# Tuning a minibinder against a glycoside hydrolase family 13 domain protein

The target was a glycoside hydrolase family 13 domain protein from Verrucomicrobiota.

Target sequence: MAKQTEIPKKQAFRFTDPSAQSVQLVGDFTEWQKQAIPMHKGTGGVWTASVDLKPGMHHYLFIVDGEWCDDPECTLRVPNAYGGQNMVRKVV

Starting binder sequence: SIKENFVKKFKIFKKLYKELKKKAGGDKEAKEKIKEFEHFASHFSGAKNEEELAEIFEKLSLEDQAPASYVVNKFVREAKKLLKKLN

The two are predicted to dock like this:
């Protein structure tokens, strides 16, 4: 019971782009581009990936056909040093 | 490579940024965005050419390379939008 907060939890990520030929999930949990996670294109051009993440705040972005992109559906964002915002996934 | 893509985008960004500075006049939105562009560009101000720019970028941690890559794309898009508005 007391150790539940450290157990990784399955997190689904989603990106919708019917015209994209590749989408990768990147974040602090992938060492950014070093271990990028390829997403799988499904019905309606909805790309998905699942990854186990510990409780806490995780910063992420997408790489779409080689272009770094934000997540348009993400509402939790924090400023970065370069004048933009990082996407945040809160895992509880 | 991510380095080569960044250098390509940064070159485009710098061109658009210089054009925006010339056309901004008194436009408040453009003036505010120019300040953001200057702050971003300052991270790479030591580069005298594309080779030095690539070296600066490659020495960044991965945690810095990622937001820099995202922001350069975002700022190119924003600069293009502002320049169209100011025509």
């Amino acid at each position: 019971m007391a150790k539940q907060t450290e157990i990784p939890k399955k997190q689904a990520f989603r990106f919708t782009d019917p015209s994209a030929q590749s989408v990768q999930l990147v974040g602090d949990f992938t060492e950014w581009q070093k271990q990028a996670i390829p997403m799988h294109k499904g019905t309606g051009g909805v790309w998905t990936a699942s990854v186990d993440l510990k409780p806490g705040m995780h910063h992420y972005l997408f790489i779409v056909d080689g272009e770094w992109c934000d997540d348009p559906e993400c509402t939790l964002r924090v400023p970065n040093a370069y004048g933009g915002q990082n996407m945040v996934r809160k895992v509880v | 490579s991510i380095k080569e893509n960044f250098v390509k985008k940064f070159k485009i960004f710098k061109k658009l940024y210089k054009e925006l500075k010339k056309k901004a006049g008194g436009d408040k939105e453009a003036k505010e965005k120019i300040k953001e562009f200057e702050h971003f560009a300052s991270h790479f101000s030591g580069a005298k050419n594309e080779e030095e720019l690539a070296e600066i970028f490659e020495k960044l941690s991965l945690e810095d390379q990622a937001p820099a890559s995202y922001v350069v794309n975002k700022f190119v898009r924003e600069a293009k939008k502002l320049l169209k508005k100011l025509n």

All structures and binding outcomes described here were predicted by computation, not measured.

## Round 1: Ser45 to Ala

The first mutation changed binder Ser45, a loop residue with no lasting target contact, to Ala. Once it was made, predicted binding stayed about the same. Ala45 also made no lasting contact, which probably explained the indifference. The starting design remained the template, the best design so far.

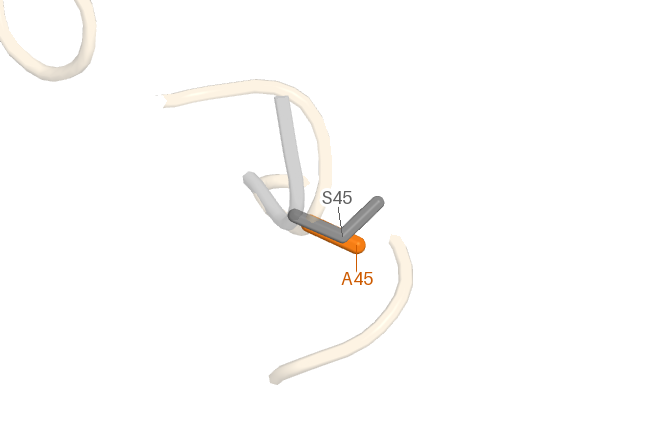
Ser45 to Ala, with the old side chain in gray and the new in orange; target residues, otherwise blue, are too distant to appear. Dashes in these pictures mark polar contacts in a single prediction; the text goes by what most predictions agree on, which may be fewer bonds.

## Round 2: Asp64 to Glu and Tyr70 to Phe

In binder helix 4, Asp64 rested against target Tyr82, while Tyr70 covered target Leu61, Trp68, Cys69 and Asp70 and hydrogen-bonded to Asp70. With both mutations engineered in, the binder was predicted to be a looser partner. Glu64 only grazed Tyr82, and Phe70 kept the packing but lacked the hydroxyl needed for the hydrogen bond. Either loss could have mattered, and the template was kept.

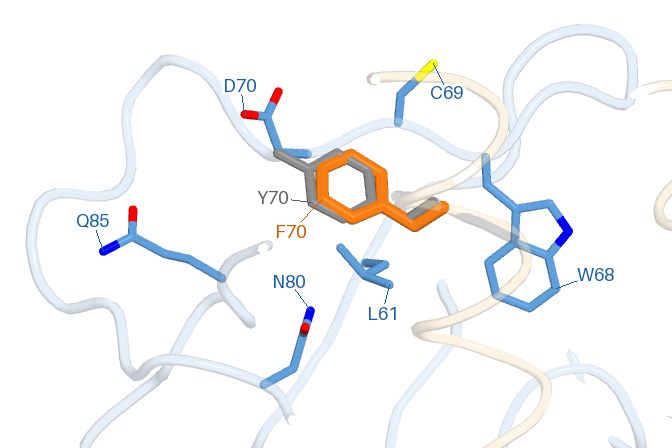
Tyr70 to Phe beside target Leu61, Trp68, Cys69 and Asp70.

## Round 3: Phe40 to Leu and Leu62 to Phe

Binder Phe40, in helix 2, touched target Tyr82, and Leu62, in helix 4, lay against target Glu31, Trp32 and Lys34. The variant gained predicted affinity and became the template.

Leu40 still met Tyr82, while Phe62 exchanged Glu31 for target Gln33. Binder His39 now also touched Tyr82 and Asp64 hydrogen-bonded to it, although binder Asn73 lost its bond to target Glu67. A closer fit around Tyr82 may have helped, but neither mutation could be credited alone.

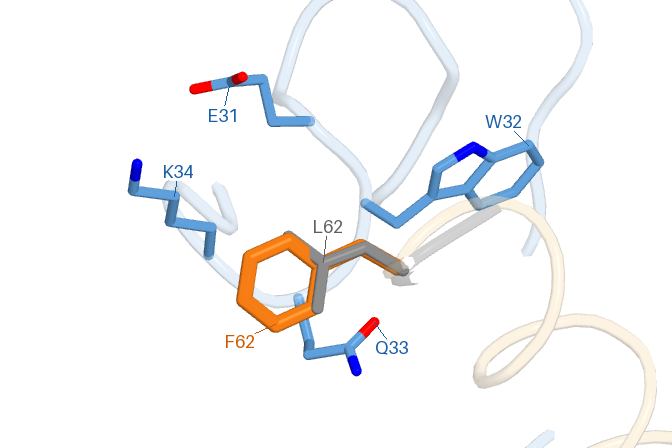
Leu62 to Phe beside target Glu31, Trp32, Gln33 and Lys34.

## Round 4: Val71 to Ser

Binder Val71, in helix 4, leaned on target Tyr82. Against the template, the Ser mutant was predicted to bind far worse. Ser71 still reached Tyr82, but binder Asp64 lost its hydrogen bond there, and binder Arg77 lost a salt bridge to target Glu67. Valine probably gave the aromatic ring a well-fitted nonpolar surface that small, polar serine could not supply.

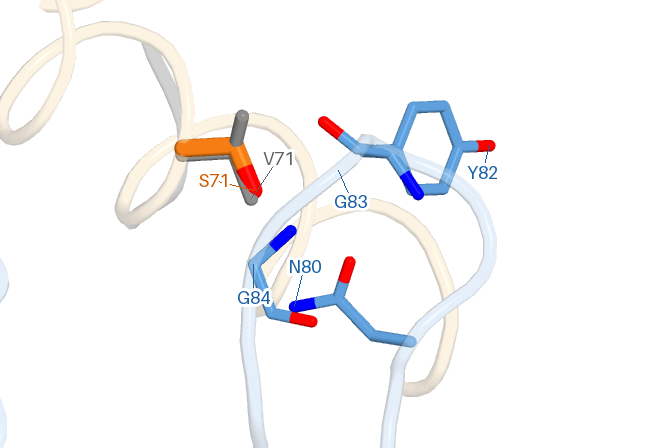
Val71 to Ser near target Asn80, Tyr82, Gly83 and Gly84.

## Round 5: His39 to Trp

Binder His39, in helix 2, hydrogen-bonded to the backbone of target Ala81 and touched Tyr82. In the presence of Trp39, modelled binding appeared greatly diminished, so the template stood. The complex could not be placed reliably, leaving it a guess that the larger ring crowded this target loop.

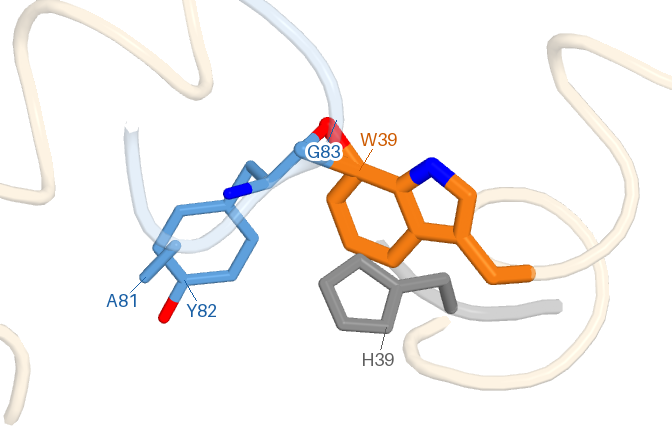
His39 to Trp near target Ala81, Tyr82 and Gly83.

## Round 6: Ala66 to Ile

Binder Ala66, in helix 4, nestled against target Trp32 and Trp68. Once it became Ile, the predicted interaction was severely undermined, and the mutation was dropped. Ile66 touched the same tryptophans, but binder Phe62 left target Lys34, and binder Asp64 and Gln65 lost their hydrogen bonds to target Tyr82 and Gln33. The branched side chain probably wedged open a space suited to a methyl group.

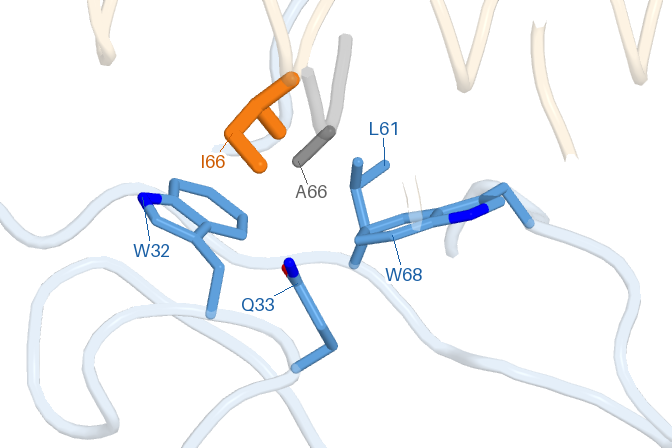
Ala66 to Ile beside target Trp32, Gln33, Leu61 and Trp68.

## Round 7: Gln65 to Gly and Val71 to Ala

In binder helix 4, Gln65 hydrogen-bonded to target Gln33 and Val71 contacted target Tyr82. With both shortened, the target was expected to find the binder a far looser partner, and the template stayed. No dependable structure emerged to explain this. Glycine tends to destabilize helices and alanine offers less packing surface than valine, so either could have contributed.

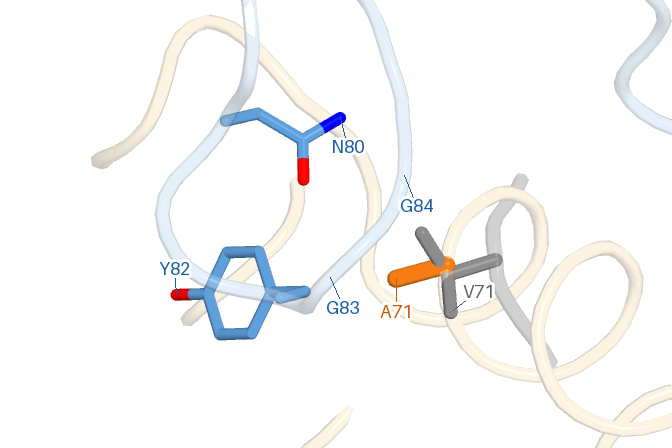
Val71 to Ala near target Asn80, Tyr82, Gly83 and Gly84.

## Round 8: Pro67 to Gln

Binder Pro67, in helix 4, sat against target Asn80 and Tyr82. The Gln variant showed a gain in predicted affinity and became the template. Gln67 kept the same partners, and binder Asp64 lost its hydrogen bond to Tyr82, so the contacts did not explain the gain. One possibility was that glutamine, having the backbone NH that proline lacks, suited the helix better.

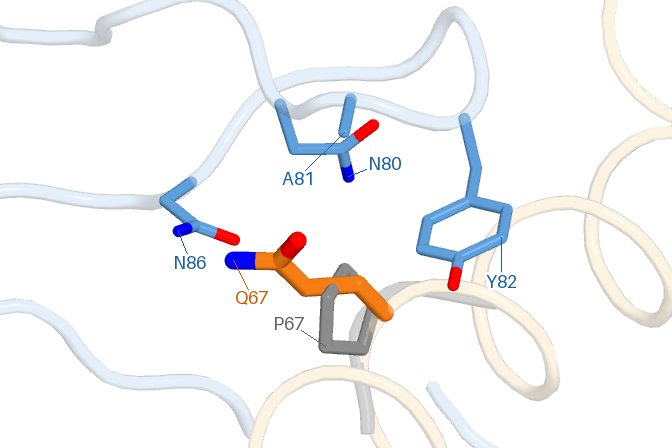
Pro67 to Gln beside target Asn80, Ala81, Tyr82 and Asn86.

## Round 9: Tyr70 to His

Binder Tyr70 lay across target Leu61, Trp68 and Cys69 and both touched and hydrogen-bonded to target Asp70. Compared with the template, the His mutant was computed to be about equivalent, and it was not adopted. His70 retained the bond and most of the packing, suggesting that another polar ring could do the job. Binder Lys74 gained a salt bridge to Asp70 but also approached the positive charge of target Arg77.

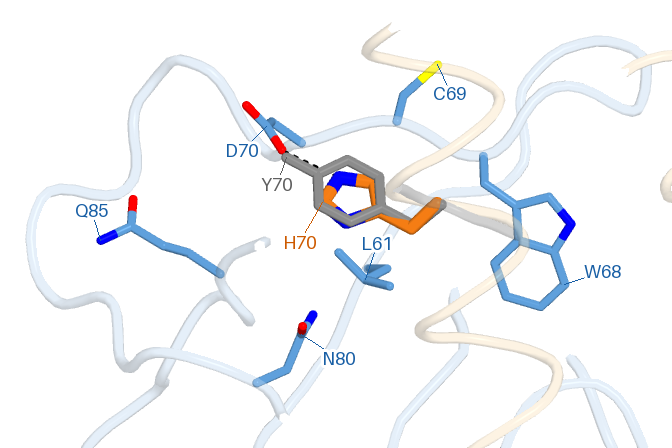
Tyr70 to His beside target Leu61, Trp68, Cys69 and Asp70.

## Round 10: Gln67 to Val and Tyr70 to Leu

Binder Gln67 touched target Asn80 and Tyr82, while Tyr70 spanned the patch around target Trp68 and Asp70. In the presence of both mutations, predicted binding appeared diminished, and the template was retained. The new residues kept those packing partners, but Leu70 could not hydrogen-bond to Asp70, and binder Arg77 lost its links to target Glu67 and Trp68. Lost polarity at position 70, or valine's weaker preference for helices, may have been responsible.

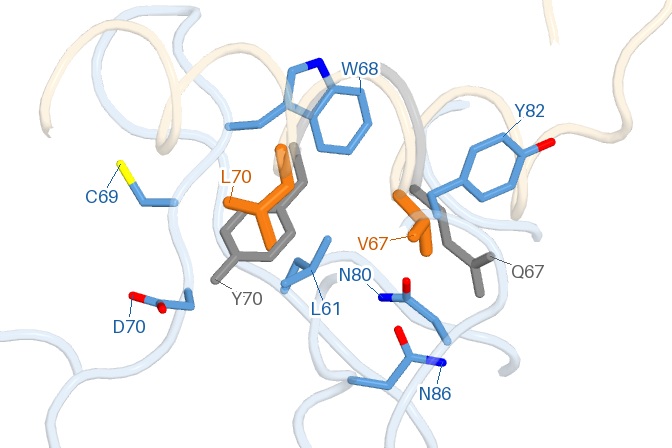
Gln67 to Val and Tyr70 to Leu near target Trp68, Asp70, Asn80 and Tyr82.

## Round 11: Tyr70 to Gln and Lys74 to Val

Binder Tyr70 occupied that same patch, and Lys74, a helical turn away, only brushed target Asp70. Once both were mutated, the modelled interaction weakened, leaving the template in place. Val74 hardly reached Asp70, while Gln70 kept the hydrogen bond but packed only against target Leu61. This suggested that polarity without a ring was insufficient, although Val74 may have shared the blame.

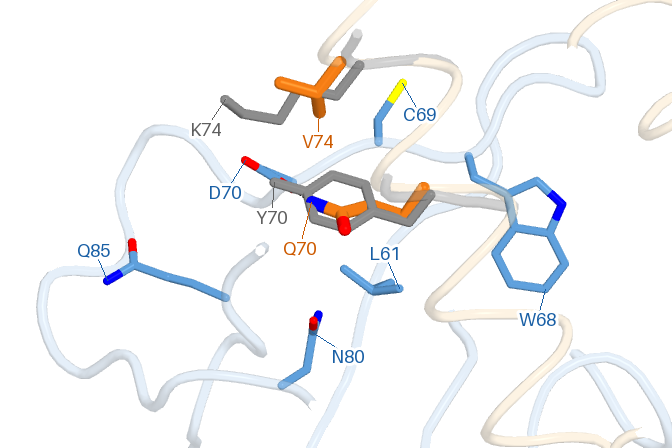
Tyr70 to Gln and Lys74 to Val near target Leu61, Trp68, Cys69 and Asp70.

## Round 12: Glu36 to Lys and Phe62 to Leu

Binder Glu36, in helix 2, had no persistent target contact, and Phe62 by now touched target Gln33 and Lys34. With these mutations built in, the binder was predicted to be a tighter partner and became the template.

Lys36 skimmed target Tyr82 and Gly83, and the restored Leu62 met target Glu31, Trp32 and Lys34. Binder Leu40 gained a backbone-to-backbone hydrogen bond with Tyr82, and binder Glu63 bonded to target His59. These gains may have outweighed the bonds lost from binder His39 to target Ala81 and from binder Tyr70 to target Asp70. The effects of the two mutations were not separated.

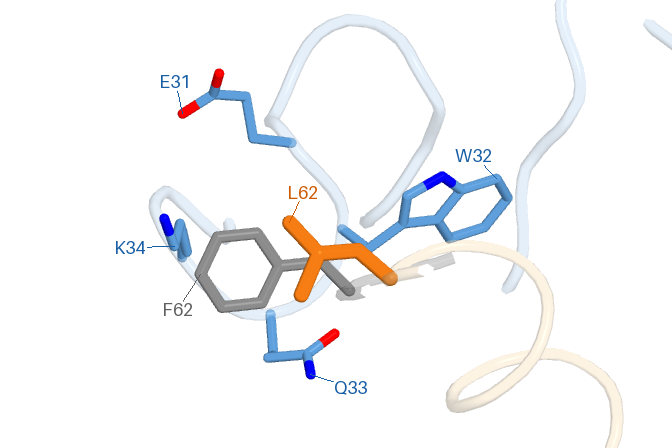
Phe62 to Leu beside target Glu31, Trp32, Gln33 and Lys34.

## Round 13: His43 to Trp and Phe75 to His

Binder His43, in helix 2, bordered target Tyr82, and Phe75, in helix 4, covered target Gly83. The variant suffered a large loss of predicted affinity and was discarded. Trp43 touched target Ala81 and Tyr82 and bonded to the Ala81 backbone, but His75 scarcely reached the target. Tyr82 also lost its backbone bond with binder Leu40 and its contact with binder Phe44, suggesting a disturbed fit around the loop.

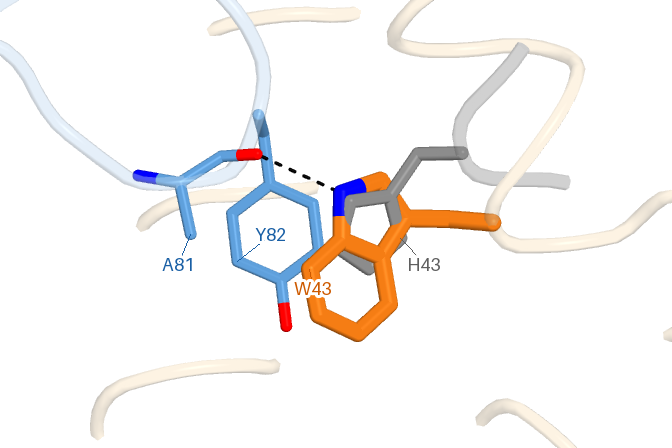
His43 to Trp beside target Ala81 and Tyr82.

## Round 14: Leu40 to Phe and Leu62 to Pro

Binder Leu40 held target Tyr82 through packing and a backbone bond, while Leu62 contacted target Glu31, Trp32 and Lys34. Set against the template, the double mutant was predicted to be worse and was not kept. Phe40 touched Tyr82 without the bond. Pro62 made a backbone hydrogen bond to target Gln33 but left Glu31 and Trp32. Together with round 3, this hinted that Leu suited position 40, though position 62 changed both times.

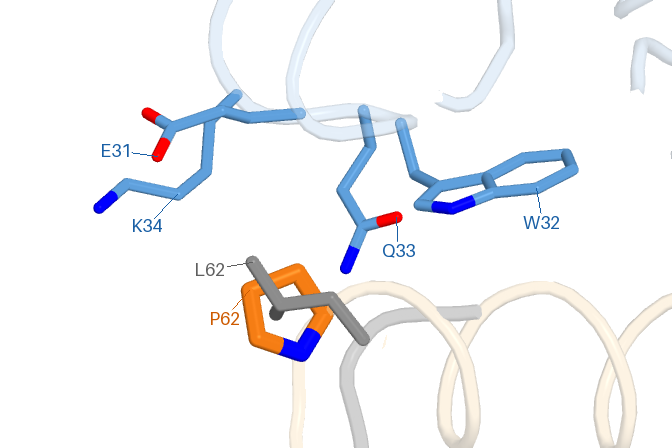
Leu62 to Pro beside target Glu31, Trp32, Gln33 and Lys34.

## Round 15: Leu60 to Phe

Binder Leu60, in a loop, made only glancing contact with target Tyr82. In the presence of Phe60, computed binding appeared essentially unaffected, and the template stayed. Tyr82 gained packing from Phe60 and a hydrogen bond with binder Asp64 but lost binder Phe44, so the changes may have cancelled.

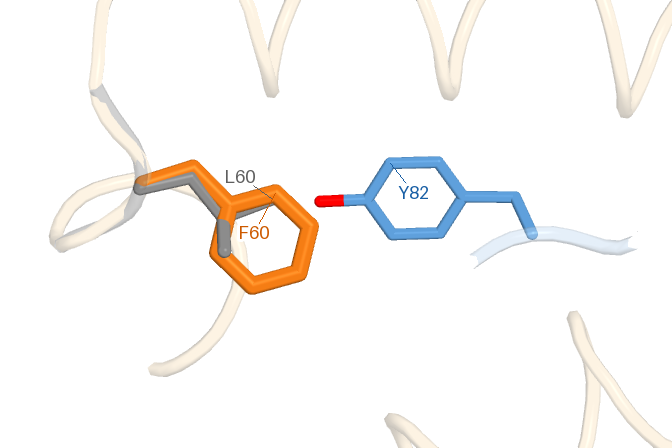
Leu60 to Phe beside target Tyr82.

## Round 16: Ser69 to Gln and Val71 to Leu

In binder helix 4, Ser69 abutted target Trp68 and Val71 met target Tyr82. Once both were enlarged, the predicted interaction was much weaker, and neither mutation was kept. Both contacts survived, Leu71 also reached target Gly84, and new hydrogen bonds formed along helix 4. However, binder His39 left target Gly83, and Tyr82 lost the Leu40 backbone bond and Phe44 packing. The extra bulk may have displaced helix 2 from the target loop.

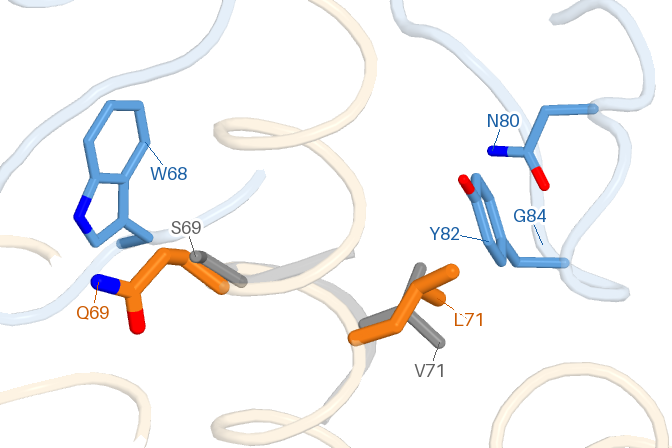
Ser69 to Gln and Val71 to Leu near target Trp68, Asn80, Tyr82 and Gly84.

## The final design and what the target favored

The best design came from round 12 and was predicted to bind far better than the start, with a confidently modelled interface. It carried Glu36 to Lys, Phe40 to Leu and Pro67 to Gln, position 62 having returned to Leu.

Final binder sequence: SIKENFVKKFKIFKKLYKELKKKAGGDKEAKEKIKKFEHLASHFSGAKNEEELAEIFEKLSLEDQAQASYVVNKFVREAKKLLKKLN

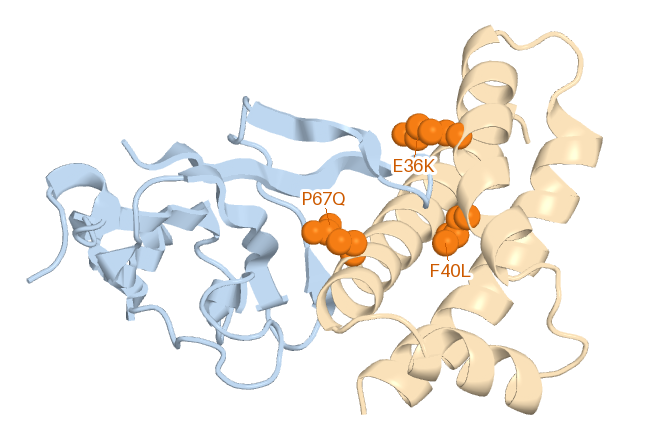
The final complex, with the target in pale blue, the binder in pale orange and side chains that differ from the start as orange spheres.

The predictions favored a snug enclosure of target Tyr82 between binder helix 2 (His39, Leu40, His43, Phe44) and helix 4 (Asp64, Gln67, Ala68, Val71). Single mutations supported His over Trp at 39, nonpolar Val over Ser at 71, and Gln over Pro at 67, where the final model showed a hydrogen bond to target Asn86. Support for Lys36 and Leu40 came only from paired mutations.

Around target Trp32 and Trp68, they favored a small Ala66 on the binder and, less certainly, a polar ring such as Tyr or His at 70. Hydrophobic Leu and Phe both served at 62. Polar contacts completed the final interface, with binder Glu63 and Gln65 bonding to target His59 and Gln33, and binder Lys9 and Arg77 pairing with target Glu67.

The predictions argued most clearly against added bulk at binder positions 39 and 66 and against replacing Val71. Enlarging 43 or 69, or giving up Gln65 or Phe75, also looked risky, although each was tried only alongside another mutation.